Researcher: This site on MbcA, the mycobacterial cidal antitoxin of Mycobacterium tuberculosis, mixes acidic side chains, exposed backbone and greasy patches. A binder has to cover the nonpolar surface without stranding polar groups.

The target is: MGVNVLASTVSGAIERLGLTYEEVGDIVDASPRSVARWTAGQVVPQRLNKQRLIELAYVADALAEVLPRDQANVWMFSPNRLLEHRKPADLVRDGEYQRVLALIDAMAEGVFV

The starting nanobody is: QVQLQESGGGLVQPGGSLRLSCAASGFTFSNLRMYWVRQAPEKGLEWVSTISRITFRTYYKDSVKGRFTVSRDNAKNTLYLQMNSLKPEDAAQYYCATIKFEEGEFTTYRGQGTQVTVSS

In silico complex, binder last:
């Protein structure tokens, strides 16, 4: 069965967005070492970290359909005019991932302004 | 340099069909999400359809859903739009397009377009 499903989910987000363990840690409020241990399946994240990781994975899956890895990484960490000049990564950290998904959906529907 | 060339436009009767093609070069076609957009006389640019880069998920403007089908052949660097049950309101210059996100900004690339005319 899906043993370490969370570990593969985290690894997938890292791969799709070209994230470092430090960048993941900044988004989910954890140390890079904790991120490394999660991706290795050695420990289970606390509830809030797990929630943020799942939300990050949703964003990563959606964004990967729109932008290749290097562009997706830059987008996640760039202040965005449509997000009050906040970084998409900061919105995910703050629990506002649905606003990031909505912007990604708009890009899929031809809204690039 | 991104280059996009549309073809396959023409004159059709209402209810007819056309298949548009877009030949891409100067970039890795499989890396980019592709779009069809159109512009009728005295109107702004209107989004028509999108196909994603990885799973080829498709999106359509409501007015064309069920009548138009977007597809891509990454081996041929070609984007397609199959247009069935054409209506006079579908008459427009059709463009294929893509975007890149570079240095914190989106840049849109599109071709010269191909004209679709629906006789009434």
């Amino acid at each position: 069965m899906g043993v370490n499903v969370l570990a593969s989910t985290v690894s997938g987000a890292i791969e799709r967005l070209g994230l470092t363990y430090e960048e993941v840690g900044d988004i989910v409020d954890a140390s890079p070492r904790s991120v490394a241990r999660w991706t290795a399946g050695q420990v289970v994240p606390q509830r809030l970290n797990k929630q943020r990781l799942i939300e990050l994975a949703y964003v990563a899956d959606a964004l990967a359909e729109v932008l290749p890895r290097d562009q997706a990484n830059v987008w996640m960490f760039s202040p965005n005019r449509l997000l009050e000049h906040r970084k998409p990564a900061d919105l995910v950290r703050d629990g506002e991932y649905q606003r990031v998904l909505a912007l990604i959906d708009a890009m899929a529907e031809g809204v690039f302004v | 340099q991104v280059q996009l060339q549309e073809s396959g436009g023409g004159l059709v009767q209402p209810g007819g069909s056309l298949r548009l093609s877009c030949a891409a070069s100067g970039f890795t076609f499989s890396n980019l999400r592709m779009y069809w957009v159109r512009q009728a006389p005295e109107k702004g640019l209107e989004w028509v359809s999108t196909i994603s880069r990885i799973t080829f998920r498709t999106y359509y403007k409501d007015s064309v859903k069920g009548r138009f089908t977007v597809s891509r052949d990454n081996a041929k660097n070609t984007l397609y739009l199959q247009m069935n049950s054409l209506k006079p309101e579908d008459a427009a210059q059709y463009y294929c397009a893509t975007i890149k996100f570079e240095e914190g900004e989106f840049t849109t690339y599109r071709g010269q377009g191909t004209q679709v005319t629906v006789s009434s």

Modeller: All structures and binding effects here are computed, not measured. Numbering is sequential along each chain, with no antibody scheme. The binder's CDR2 sits around target E65, CDR1 reaches target M107 and A108, and CDR3 meets target W75 and F112. Each mutant is compared with the parent, the best design so far.

Researcher: In the binder, take N to D at position 31, L to Y at 32 and I to R at 54. N31 grazes target P68, L32 grazes P68 and Q71, and I54 rests on A64. True or false: binding changes very little.

Modeller: False; predicted binding deteriorates. No reliable pose emerges, so contacts cannot identify a culprit. The start remains the parent.

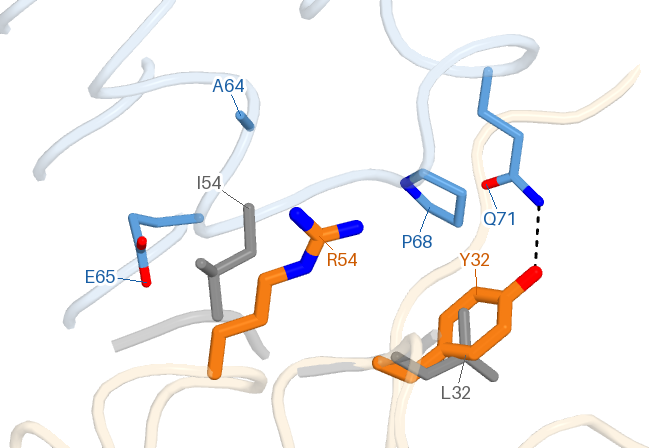
L to Y at 32 and I to R at 54, with old side chains gray, new ones orange, and target A64, E65, P68 and Q71 blue. Only one of the repeated predictions is pictured each time, with dashes for its possible hydrogen bonds; the text goes by what most predictions agree on, which may be fewer bonds.

Researcher: Good or bad for binding: I to Y at position 54, Y to V at 59 and F to Y at 101? I54 meets target A64, Y59 meets A108, and F101 lies against L67, V74 and W75.

Modeller: Bad, as predicted, with an uncertain pose. A hydroxyl may suit F101's greasy surroundings poorly, but that substitution is not isolated.

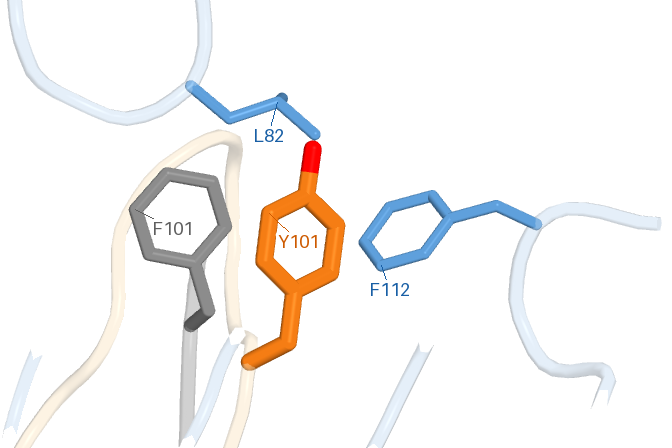
F to Y at 101, with the parent overlaid on the new pose, beside target L82 and F112.

Researcher: Binder T55 hydrogen-bonds to target E65 through both backbone and side chain. With T to S at position 55, N to D at 31 and I to R at 54, would binding suffer?

Modeller: Yes, it is expected to suffer. Serine keeps the hydroxyl, and without a dependable pose the cause stays open.

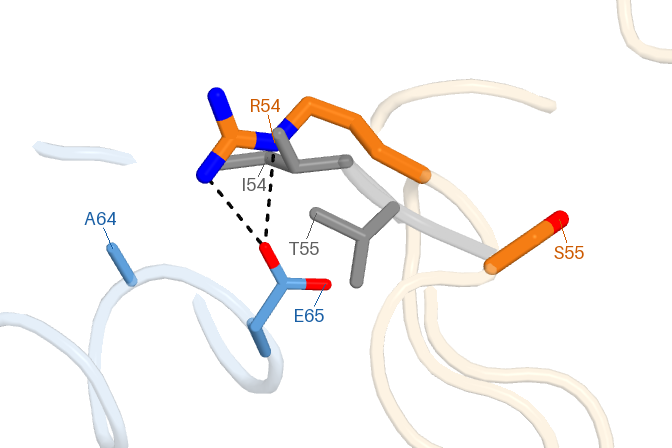
I to R at 54 and T to S at 55, with target A64 and E65.

Researcher: Binder K100 brushes target Q71, to which F101's backbone hydrogen-bonds. Do T to K at position 55, K to N at 100 and F to M at 101 compromise recognition?

Modeller: Yes, predicted recognition is compromised, and the placement is unclear. Disturbing CDR2 and CDR3 contacts together may be too costly.

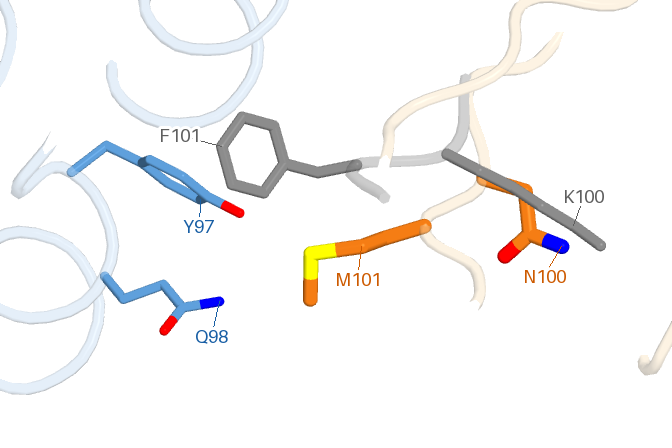
F to M at 101 and K to N at 100, with the parent overlaid on the new pose, beside target Y97 and Q98.

Researcher: With I to E at position 54, against target A64, and I to V at 99, against F112, would the binder hold more firmly?

Modeller: No, less firmly by prediction, and no pose is trustworthy. Glutamate might repel target D61 and E65, or the shorter valine might lose contact.

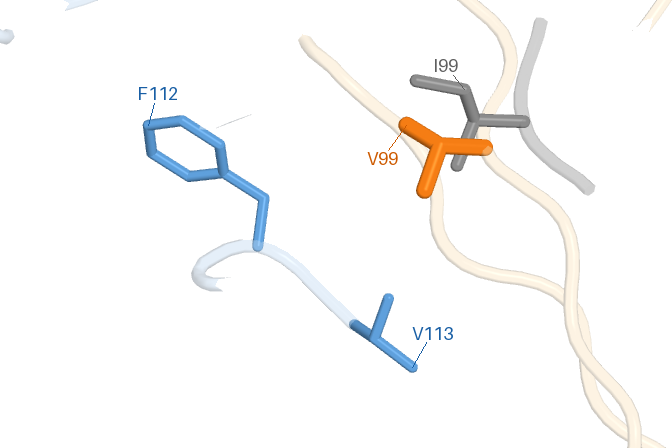
I to V at 99, with target F112 and V113.

Researcher: In CDR3, F106 lies against target W75 and M107. How would F to L at position 106 change engagement?

Modeller: It strengthens predicted engagement, and this mutant becomes the parent. L106 keeps M107 and trades W75 for F112. Binder I99 gains target M107, while R33 replaces T50 in bonding to target A108's backbone. A smaller hydrophobe probably lets its neighbours settle differently.

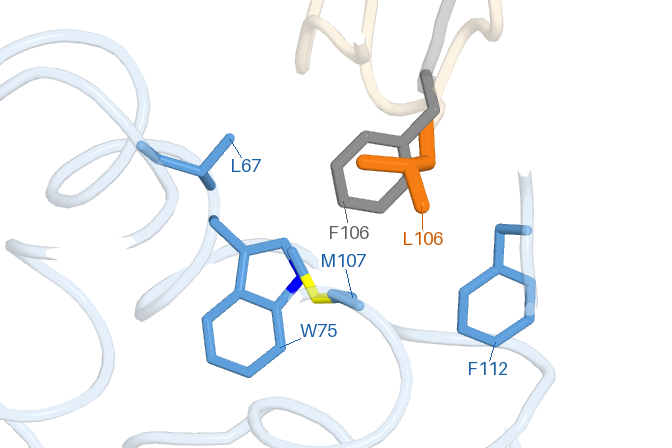
F to L at 106, with target L67, W75, M107 and F112.

Researcher: Take Y to W at position 35, I to M at 54 and T to W at 98. Y35 hydrogen-bonds to target M107's backbone, I54 meets A64, and T98 has no lasting contact. True or false: binding barely changes.

Modeller: False; predicted binding deteriorates sharply, leaving no credible pose. Losing Y35's hydroxyl or adding two bulky rings could be responsible.

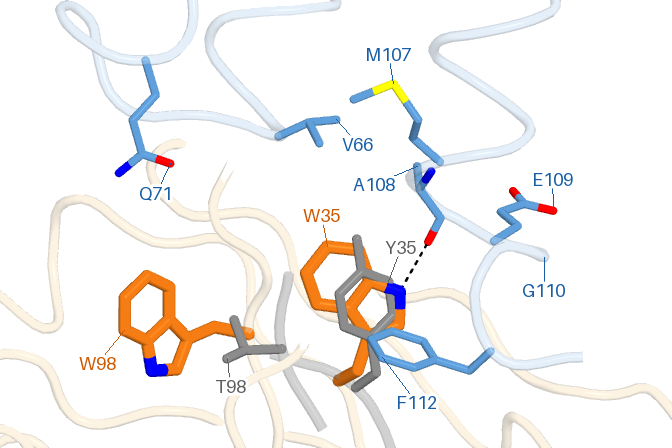
Y to W at 35 and T to W at 98, with target residues including M107, G110 and F112.

Researcher: Binder S52, in CDR2, hydrogen-bonds to target E65. Good or bad: S to Y at position 52?

Modeller: Very bad for predicted binding, and this substitution acts alone. The pose is unresolved, but a large, rigid ring plausibly cannot fit beside E65.

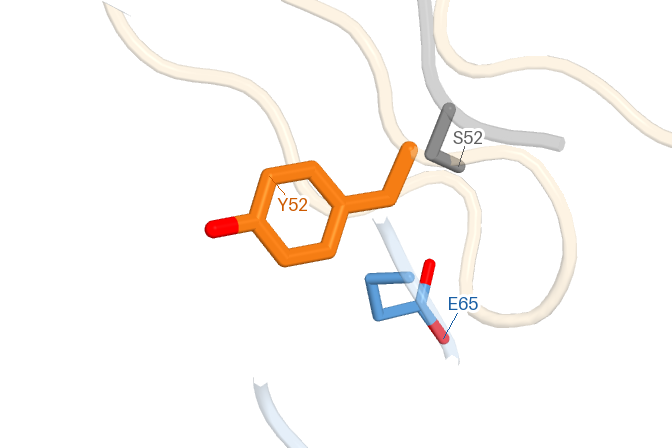
S to Y at 52, with target E65.

Researcher: Binder R33 bonds to the backbone of target E65 and A108, T55 bonds to E65, and L106 covers M107 and F112. With R to S at position 33, T to H at 55 and L to R at 106, would binding suffer?

Modeller: Yes, severely in the prediction, with no reliable placement. Charge on the greasy M107 patch is one possible cause.

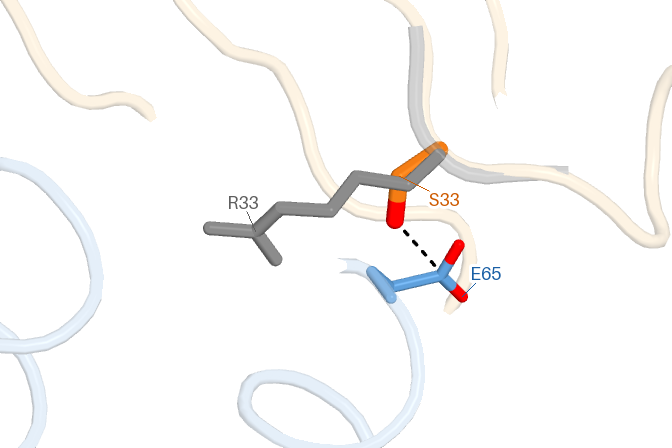
R to S at 33, with the parent overlaid on the new pose, beside target E65.

Researcher: Binder Y35 and I99 both engage target M107, while F101 nestles among L67, V74, W75 and S78. Do Y to M at position 35, I to M at 99 and F to M at 101 compromise recognition?

Modeller: Yes, modelled recognition falls steeply, and no pose is convincing. Flexible methionines may not reproduce the shapes they replace.

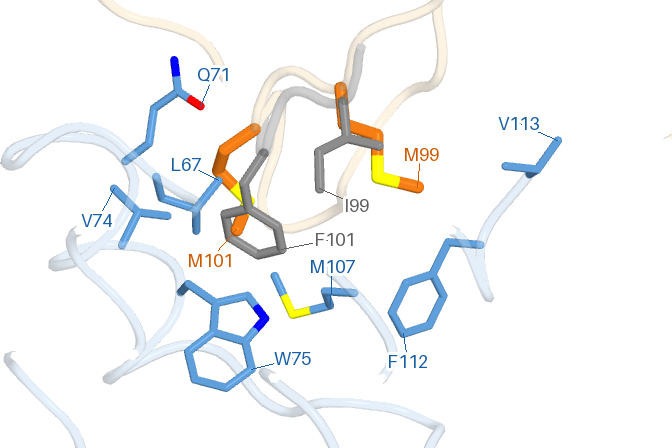
F to M at 101 and I to M at 99, with target residues including L67, W75 and M107.

Researcher: Binder L32 now rests on target P68, I54 meets A64, and K100 brushes Q71. With L to Y at position 32, I to R at 54 and K to M at 100, would it hold more firmly?

Modeller: Yes, far more firmly by prediction, and all three carry forward. Y32 keeps P68 and hydrogen-bonds to Q71, R54 finds no steady partner, and M100 skims L67 and Q71. The new bond may help, but Y32 and R54 also appeared in a losing mutant, so context evidently matters.

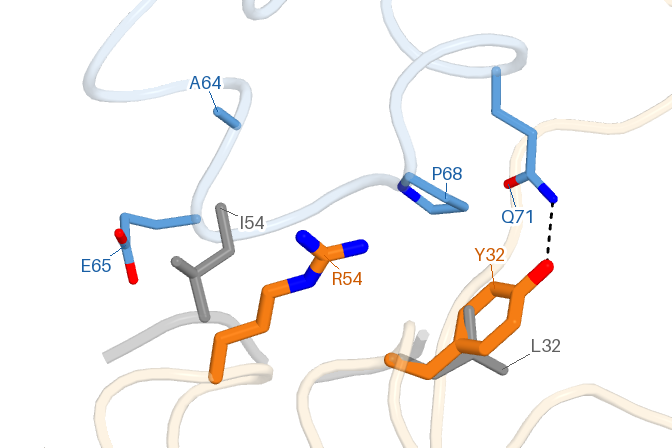
L to Y at 32 and I to R at 54, with target A64, E65, P68 and Q71.

Researcher: In CDR1, N31 grazes target P68, Y32 bonds to Q71, and Y35 to M107. How would N to F at position 31, Y to V at 32 and Y to E at 35 change engagement?

Modeller: They greatly weaken predicted engagement. The pose is uncertain, but removing both tyrosines probably sacrifices hydrogen bonds and packing together.

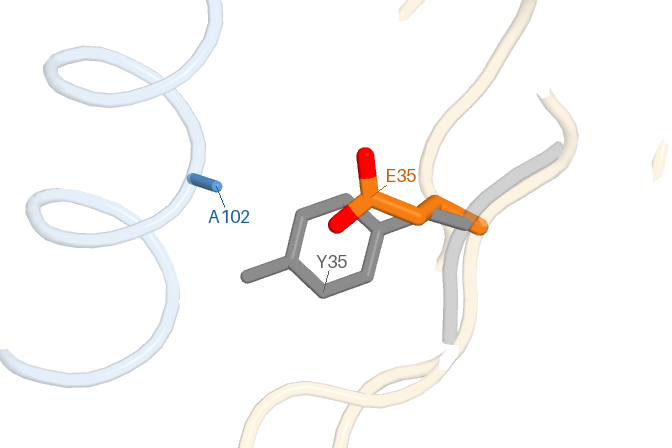
Y to E at 35, with the parent overlaid on the new pose, beside target A102.

Researcher: Take R to F at position 33, T to W at 98 and M to T at 100. R33 bonds to target backbone and touches V66 and A108; T98 skims V113, and M100 skims L67 and Q71. True or false: binding hardly changes.

Modeller: False; computed binding deteriorates. F33 touches E65, V66 and A108 without hydrogen bonds, W98 has no steady contact, and T100 grazes Q71. Added bulk may be responsible, though the contacts do not settle it.

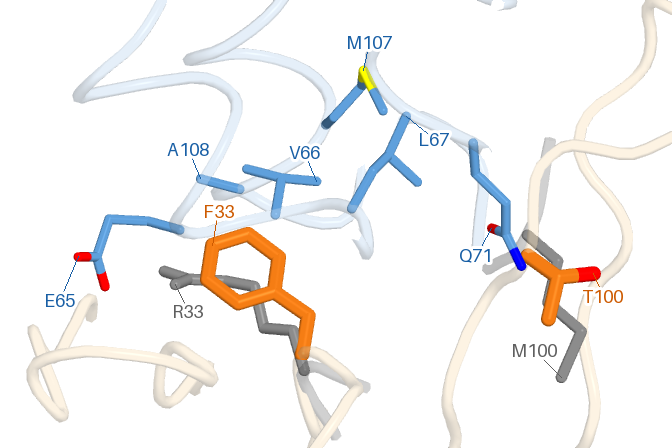
R to F at 33 and M to T at 100, with target residues including V66, Q71 and A108.

Researcher: Good or bad: R to V at position 33 and T to E at 108? R33 has those same contacts, while binder T108 bonds to target F112's backbone and touches V113.

Modeller: Good for predicted binding, making this the parent. V33 rests on V66, and E108 on F112. Binder T50 regains its bond to target A108, and W47 regains G110. Both also returned with F33, so valine's compactness or E108 may make the difference. In this parent, binder R54 forms salt bridges with target D61 and E65.

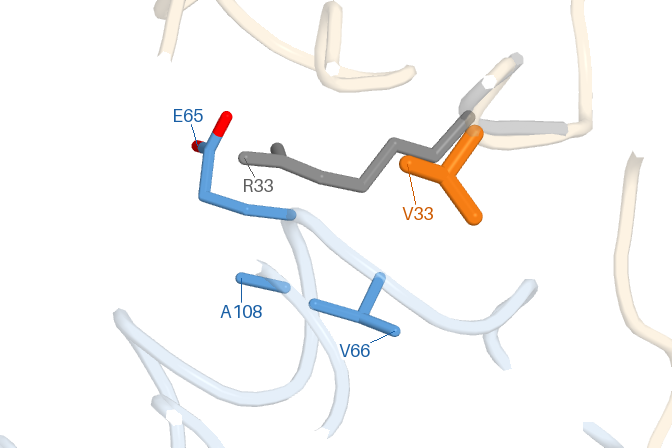
R to V at 33, with target E65, V66 and A108.

Researcher: With N to D at position 31, S to L at 52 and R to K at 57, would binding suffer? N31 grazes target P68, S52 bonds to E65, and R57 skims it.

Modeller: No, it is predicted to hold steady, and the parent stays. D31 rests on P68, L52 touches E65 without bonding, and K57 has no lasting contact. Binder R54 loses target D61 but gains a backbone bond to E65, perhaps compensating.

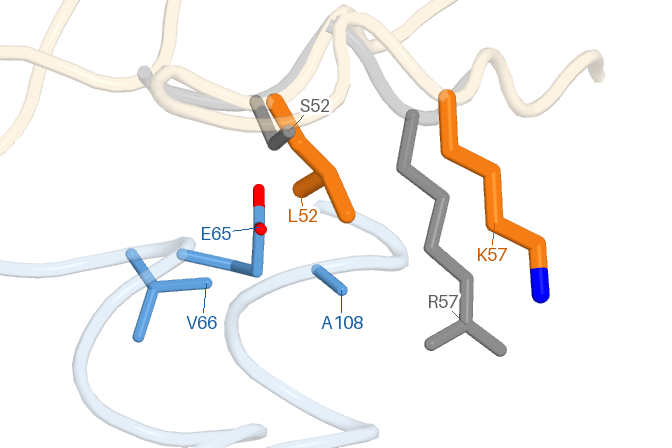
S to L at 52 and R to K at 57, with target E65, V66 and A108.

Researcher: Binder R53 bonds to the backbone of target A64, E65 and L67, and Y35 to that of M107. Do Y to L at position 35, R to M at 53 and R to H at 57 compromise recognition?

Modeller: Yes, modelled recognition is compromised. L35 touches only F112, M53 lies along E65 to P68 without bonding, and H57 skims E65. The lost backbone bonds are a likely cost.

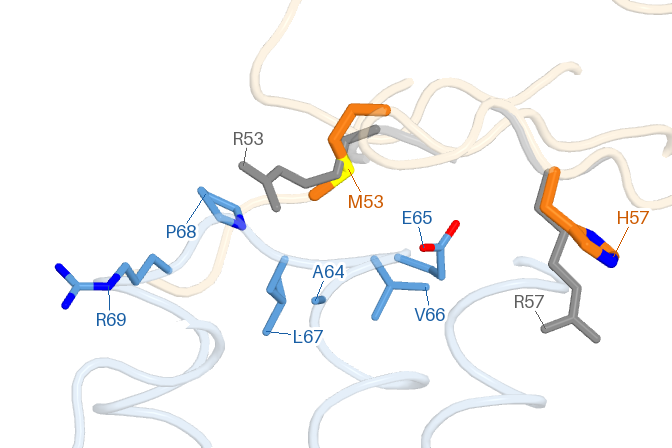
R to M at 53 and R to H at 57, with target A64 through R69.

Researcher: With only N to D at position 31, which grazes target P68, would the binder hold more firmly?

Modeller: No, about as firmly by prediction, so the parent stays. D31 also just brushes P68, suggesting a peripheral position.

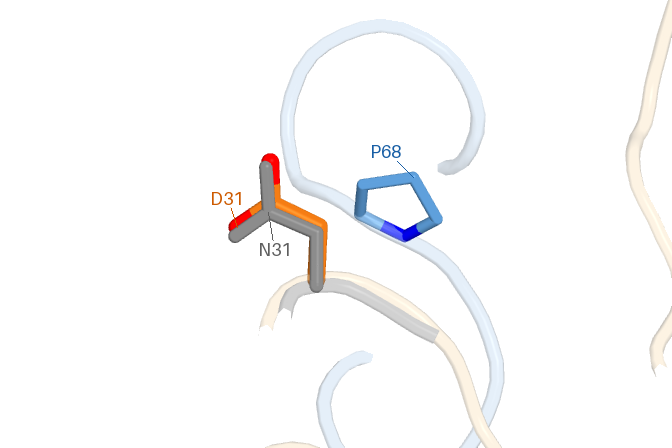
N to D at 31, with target P68.

Researcher: Binder S52 and T55 bond to target E65, and M100 skims Q71. How would S to L at position 52, T to S at 55 and M to R at 100 change engagement?

Modeller: They leave predicted engagement about unchanged and are not kept. L52 meets E65 and A108, S55 retains its E65 bonds, and R100 skims Q71. New framework packing against target V113 may offset binder R53's lost contacts with L67 and P68.

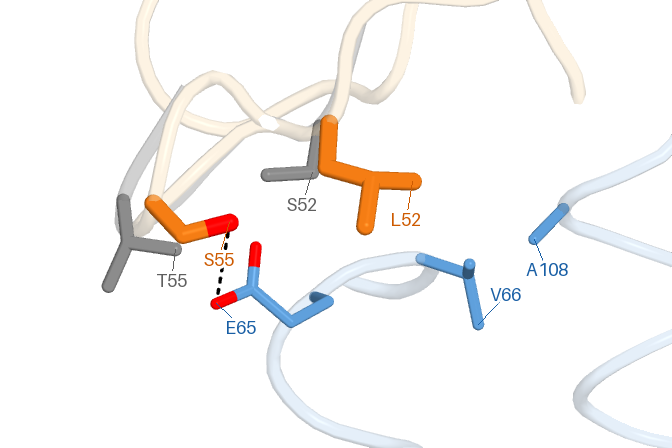
S to L at 52 and T to S at 55, with target E65, V66 and A108.

Researcher: Take N to I at position 31, beside target P68, and Y to W at 35. Y35 bonds to target M107 and touches A108, G110 and F112. True or false: binding changes very little.

Modeller: False; predicted binding deteriorates greatly. I31 rests on P68, while W35 keeps G110 and F112 but loses M107 and A108. Binder W47 and Y59 lose contacts too, suggesting that the larger ring displaces its neighbours.

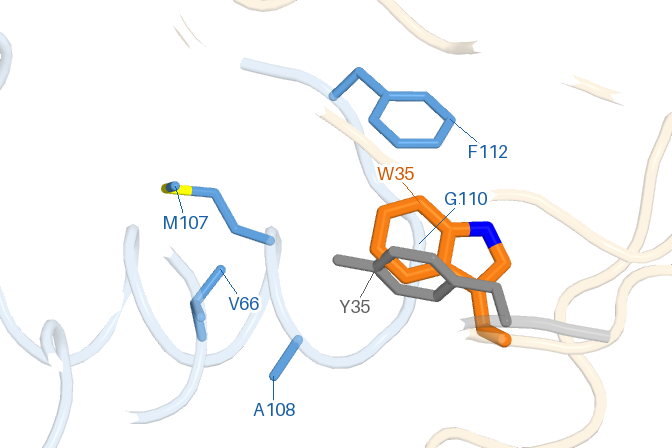
Y to W at 35, with target V66, M107, A108, G110 and F112.

Researcher: Which design is best overall?

Modeller: The one combining L to Y at position 32, R to V at 33, I to R at 54, K to M at 100, F to L at 106 and T to E at 108. Its modelled interface is confident, and its predicted binding far exceeds the start's.

Its sequence is: QVQLQESGGGLVQPGGSLRLSCAASGFTFSNYVMYWVRQAPEKGLEWVSTISRRTFRTYYKDSVKGRFTVSRDNAKNTLYLQMNSLKPEDAAQYYCATIMFEEGELTEYRGQGTQVTVSS

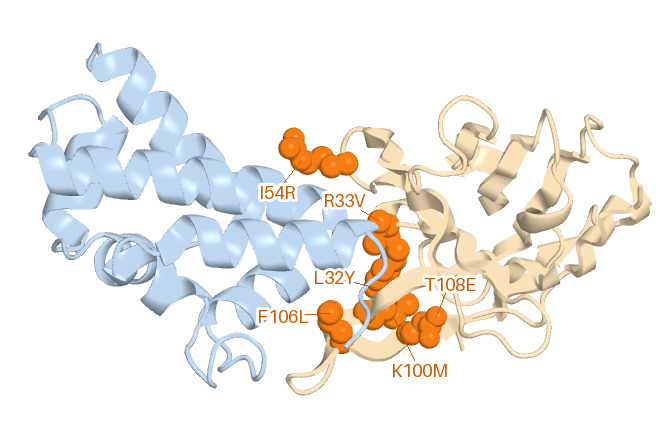
The final complex, with target pale blue, binder pale orange, and side chains differing from the start as orange spheres.

Researcher: What does this target want from a binder?

Modeller: The predictions favor hydrogen-bond donors framed by well-fitted hydrophobes. Binder Y35, T50 and R53 satisfy target backbone, small hydroxyl residues at 52 and 55 join R54 around target E65, and Y32 spans target P68 and Q71. For packing, they favor binder F101 against target L67, V74 and W75, I99 against F112, compact V33 against V66, and leucine over phenylalanine at 106, the only gain traced to one substitution.

They tolerate aspartate at binder position 31 and, in combinations, leucine at 52 and serine at 55. They disfavor tyrosine at 52, and every mutant replacing Y35 or F101 or putting charge at 106 fares worse, although other substitutions always accompany those.